Designing a minibinder against an OmpA-like domain-containing protein

The target is an OmpA-like domain-containing protein from unclassified Acidobacteriota.

Target sequence: MSEGFEMRTRWLAVFVLPLCLAASLQAQQSSSEQEALKRARILRIIGITRGIDSTLKDLGAKVTETEIRIDLAADVLFDFDKADLRPDALPALQKVGEVLKSYPNAPLLIEGHTDSVGNDQYNQQLSERRAASVQRALAALGATNPMTTRGWGETKPFAPNTKPDGSDNPEGRQKNRRVEIVVRKG

Starting binder sequence: MSEKELEEVEKYIKEKGKEVAEENPEKQIIFDDLSFALPELAKVFSPEDLVIVFDKIKEIILNGKDKTKDEIRDEIENFLLNFQEEVDKKQ

All structures and effects on binding here are predicted, not measured, and may be mistaken.

The first variant makes the mutations D70E and L80V in the binder's fourth helix, and it ranks lower than the starting design. The start therefore remains the template, the best design so far, on which each new variant is built. In the template, binder L80 rests against the target's hydrophobic I42 and I46, while binder D70 only grazes target R50. The variant has no reliable modelled pose. A shorter valine may fail to reach the isoleucines, but the effects of the two mutations cannot be separated.

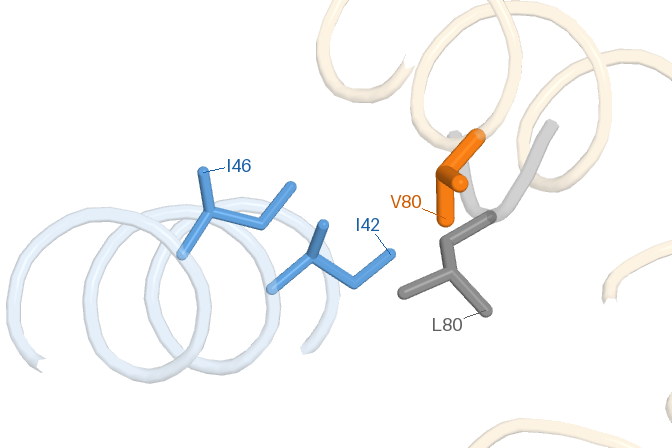
Binder mutation L80V near target I42 and I46, with the old side chain in gray, the new one in orange and target residues in blue. Throughout, dashed lines are the polar contacts of just the one model drawn; the discussion ignores those that don't recur across predictions.

L80I, made alone, also ranks lower and is dropped. Again the binder cannot be placed with confidence. Isoleucine matches leucine in size and is similarly hydrophobic, but like valine it branches next to the backbone. This suggests that leucine's shape, or its greater preference for a helix, matters opposite target I42 and I46.

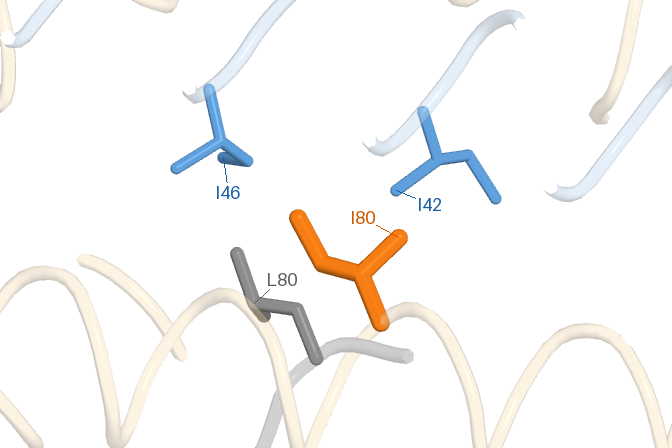
Binder mutation L80I beside target I42 and I46.

D33L, in the binder's second helix, ranks far higher and becomes the template. The aspartate lies against target T49 and hydrogen bonds to target Y103. Leucine gives up that bond, keeps T49 and reaches the target's I52, L56 and V63. Nearby, binder D32, S35 and F36 gain contacts with target V63, E65 and T66, respectively. The likely explanation is that burying a charge on this largely nonpolar patch means stripping away tightly held water, whereas burying a leucine is favorable.

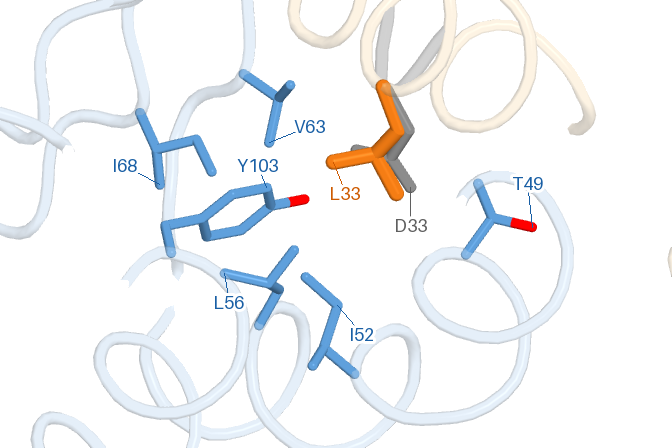
D33L, with the old binder laid onto the new pose, among target T49, I52, L56, V63, I68 and Y103.

With L38D, the design ranks far lower, so the template stands. Binder L38, also in the second helix, only brushes target K185, and the variant yields no dependable pose. The contacts do not explain so large a drop. Possibly the leucine supports the binder's own fold, which a charged residue with a poor helix preference would disturb.

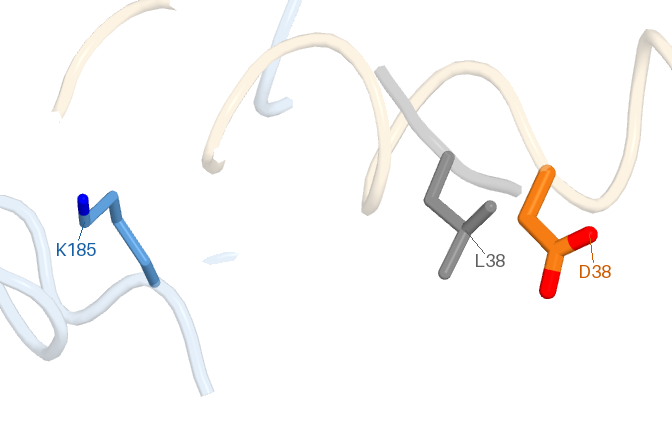
Binder mutation L38D near target K185.

E77F, in the fourth helix, ranks far lower than the template and is discarded. The glutamate lies across target L43 and I46 and forms a salt bridge with target R50. Phenylalanine keeps the nonpolar contacts and adds target I42, but the bridge disappears, binder R73 now sits near the like-charged R50, and binder P39 loses touch with target K185. Added hydrophobic contact does not guarantee better predicted binding.

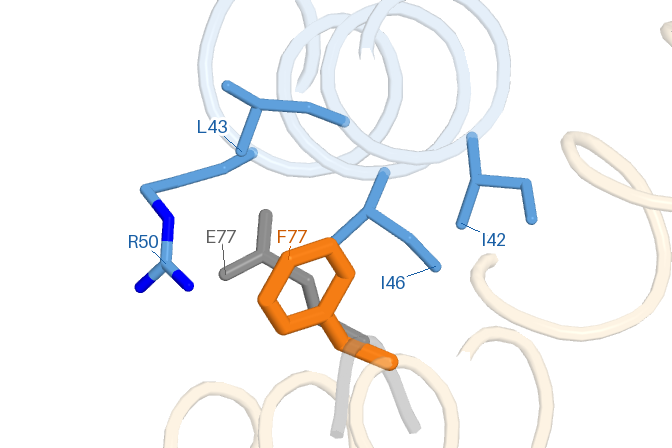
Binder mutation E77F with target I42, L43, I46 and R50.

E77R ranks about level with the template, which keeps E77. Arginine still lies against target L43 and I46. It too loses the salt bridge and leaves binder R73 near target R50, and in addition R73 loses its hydrogen bonding to target T49 and binder L80 slips off target I46. Since all this is tolerated, the missing bridge alone cannot explain the phenylalanine result. The position may prefer a flexible chain with a polar tip to a rigid ring.

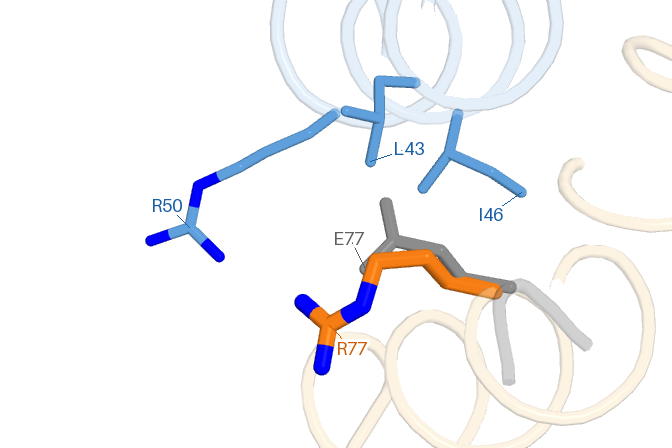
Binder mutation E77R with target L43, I46 and R50.

Together, L33W and E85K rank far lower, and neither is kept. Tryptophan still touches target T49 and I52, but trades L56 and V63 for the target's I48, K101 and S102 and a hydrogen bond to the backbone of I45. The neighboring contacts that came with D33L vanish, although binder Q28 and I29 gain others. In the fourth helix, E85K exchanges one like-charged neighbor, target E35, for another, target R39. The large ring may fit the leucine's site poorly, but the lysine could share the blame.

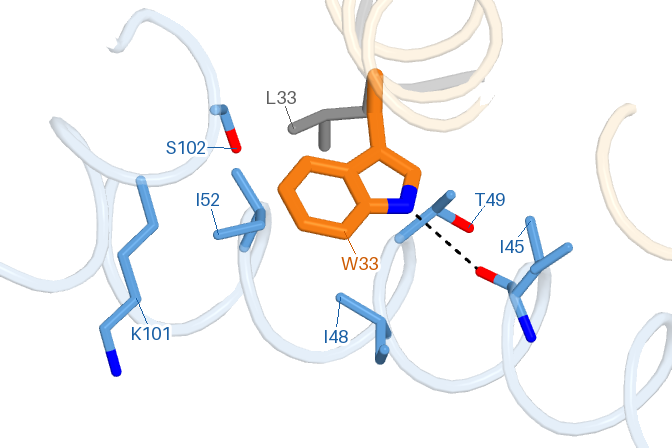
L33W, with the old binder laid onto the new pose, among target I45, I48, T49, I52, K101 and S102.

F36N ranks higher and joins D33L in the template. From the second helix, phenylalanine spreads over the target's T66, E67, I68, Y103, V183, R184 and K185. Asparagine keeps only Y103 from that set and adds a hydrogen bond to the backbone of target S102. The surroundings adjust: binder D32 hydrogen bonds to target Y103, binder A21 meets target E65, and binder I29 reaches target L56. Meanwhile binder L33 leaves L56, and both it and D32 leave target V63. A small polar residue plausibly lets the helix settle better, even though it covers less surface itself.

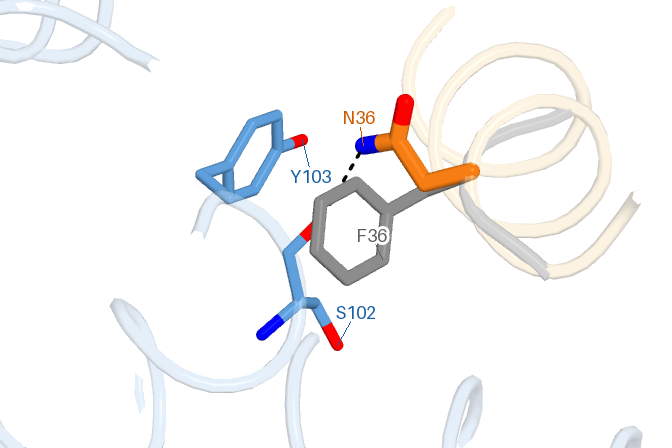
F36N, with the old binder laid onto the new pose, beside target S102 and Y103.

One position along, A37W ranks lower and is not carried forward. Alanine makes only glancing contact with target I45, while tryptophan presses against target I45 and I48 and hydrogen bonds to target S102. These gains do not account for the result. There may simply be too little room to hold such a bulky group comfortably.

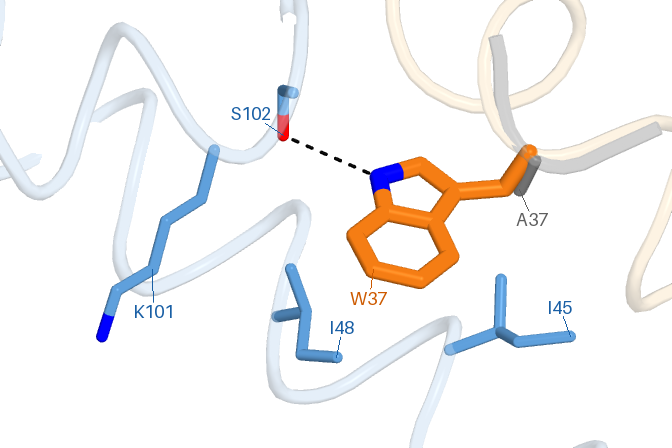
Binder mutation A37W among target I45, I48, K101 and S102.

The pair R73Y and Q84E, both in the fourth helix, ranks higher, and both enter the template. Binder R73 forms a salt bridge with target D53 but also lies against the positive target R50. Tyrosine removes that like-charge pairing, lies along target T49, R50 and D53, and hydrogen bonds to D53. Binder E84 keeps the glutamine's contacts with target K38 and I42, though it brings a negative charge near target E35. Binder L33 also gains target D53, and binder L80 regains target I46. The tyrosine offers the readier chemical explanation, but neither mutation is tested alone, so the credit belongs to the pair.

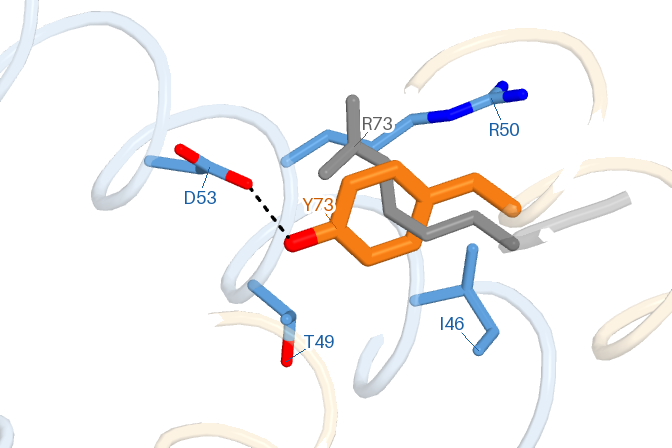
Binder mutation R73Y with target I46, T49, R50 and D53.

D88G leaves the ranking essentially unchanged, and the template retains D88. Near the end of the fourth helix, this aspartate forms a salt bridge with target K38 while sitting close to the negative target E35. Glycine makes no lasting contact. Attraction and repulsion may roughly cancel here, or this edge of the interface may contribute little.

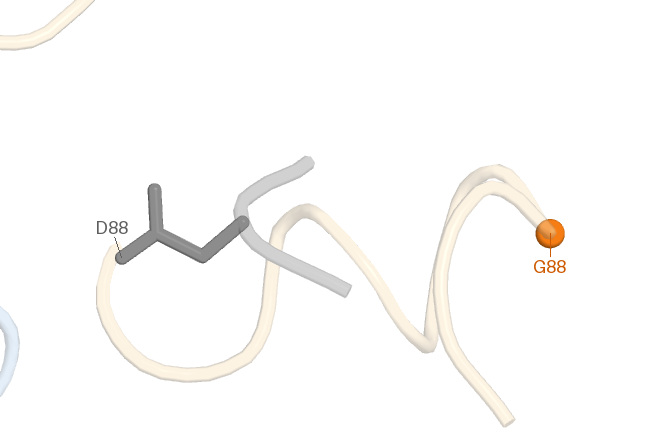
D88G, with the old binder laid onto the new pose and no target residue near enough to be drawn.

Combining L33E with E84R gives a variant that ranks far lower and is set aside. In the template, binder L33 contacts target T49, I52, D53 and Y103, and binder E84 lies against target K38 and I42. No trustworthy pose emerges for the variant, so any explanation rests on those old contacts. Glutamate would return a negative charge to the site where leucine outranks aspartate, and arginine would put a positive charge beside target K38. Either could be costly.

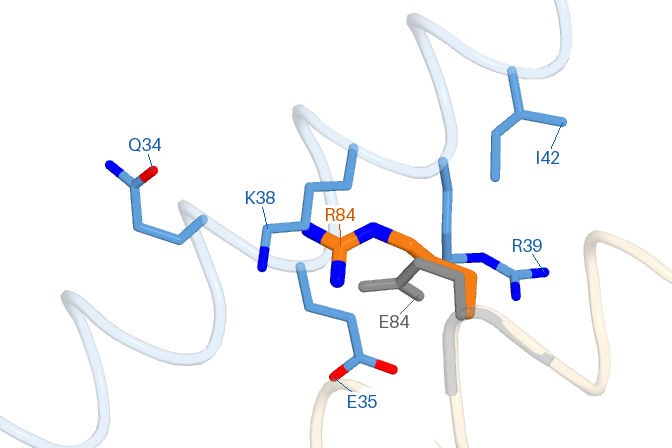
E84R, with the variant laid onto the earlier design's pose, near target Q34, E35, K38, R39 and I42.

I29K, in the second helix, ranks lower, so isoleucine stays. Binder I29 covers target L56 and V63. Lysine keeps V63 and forms a salt bridge with target D53, but lets go of L56. Binder A21 also loses target E65, and hydrogen bonds break between binder Q28 and the backbone of target T64 and between binder D32 and target Y103. The new charge pair apparently does not repay these losses.

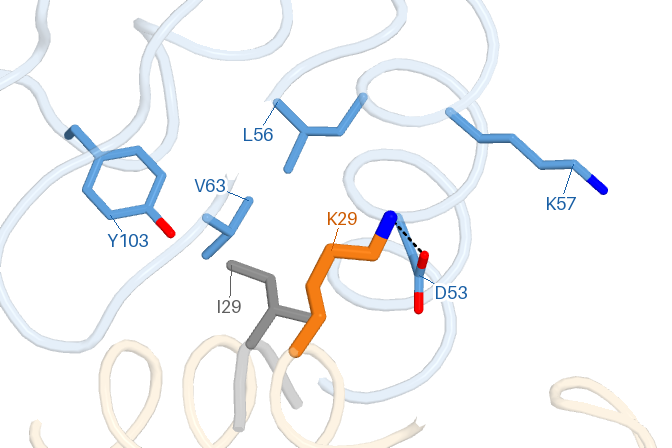
Binder mutation I29K among target D53, L56, K57, V63 and Y103.

E40Q ranks about the same as the template and is not adopted. Both side chains reach from the second helix to target I45, but only glutamate forms a salt bridge with target R41. The variant also loses the close approach of binder K43 to that same positive arginine. This relief may offset the lost bridge, or the bridge may be worth little to begin with.

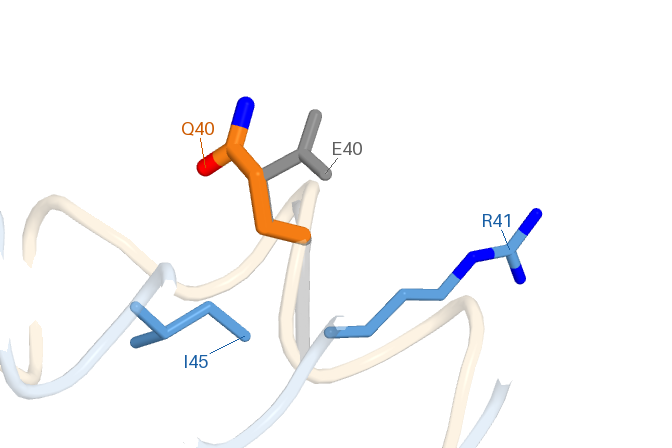
Binder mutation E40Q beside target R41 and I45.

L33N with D70E ranks far lower, leaving the template as it is. Asparagine stays against target T49 and I52 and hydrogen bonds to the T49 backbone, but lacks the leucine's contacts with target D53 and Y103. At binder position 70, a backbone hydrogen bond to target R50 gives way to a salt bridge. Binder E77 also bridges to R50 and binder Y73 bonds to the T49 backbone, yet binder D32 loses its hold on target Y103 and its packing against target K185. Losing the hydrophobic side chain at position 33 is a plausible cause, in line with D33L, although D70E is never tested alone.

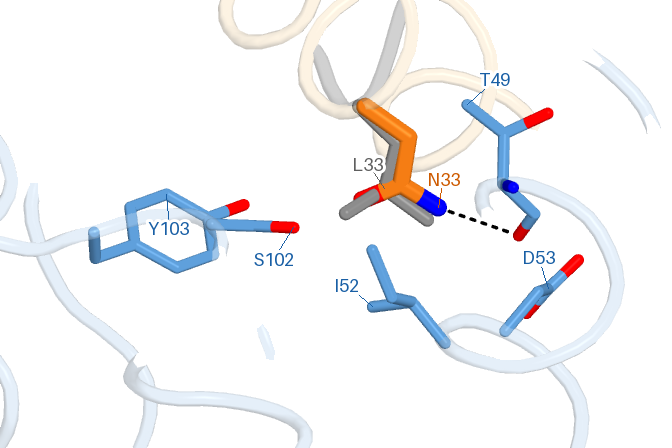
Binder mutation L33N among target T49, I52, D53, S102 and Y103.

The best design overall carries D33L, F36N, R73Y and Q84E. It ranks far higher than the start, and its interface is predicted with confidence.

Final binder sequence: MSEKELEEVEKYIKEKGKEVAEENPEKQIIFDLLSNALPELAKVFSPEDLVIVFDKIKEIILNGKDKTKDEIYDEIENFLLNFEEEVDKKQ

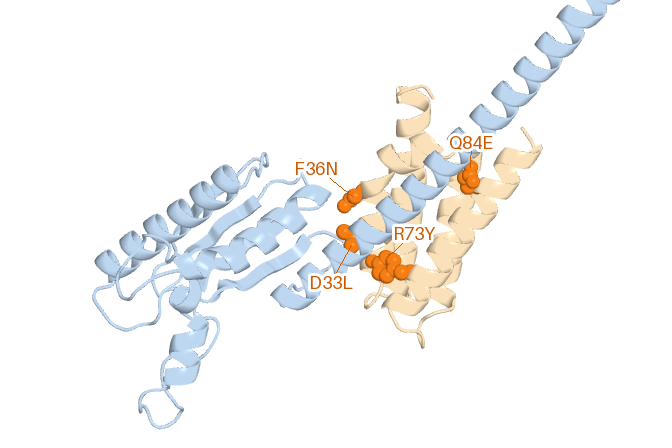
The whole final complex, with the target in pale blue, the binder in pale orange and the side chains that differ from the start as orange spheres.

Against this target, the predictions favor a binder whose second and fourth helices cover the nonpolar surface running from target I42, I45 and I46 to I52, L56 and V63. Aliphatic side chains suit it best among those tried: leucine at binder position 33 against target T49 and I52, isoleucine at 29 against target L56 and V63, and leucine at 80 against target I42 and I46. Around these, the predictions favor a small hydrogen-bonding asparagine at binder position 36, facing the backbone of target S102. They also favor, as a pair, tyrosine at 73 beside target R50 and D53 and glutamate at 84 beside target K38. Binder L38 is best retained despite its slight contact, while the salt bridges from binder positions 40, 77 and 88 each appear dispensable.

The predictions disfavor a charge at binder positions 29, 33 or 38, a large ring at 36, 37 or 77, and branching next to the backbone at 80. Tryptophan and asparagine at 33 are also suspect, though each is seen only alongside another mutation. Side chains that match the local shape and polarity appear to matter more for predicted binding than extra contacts or salt bridges.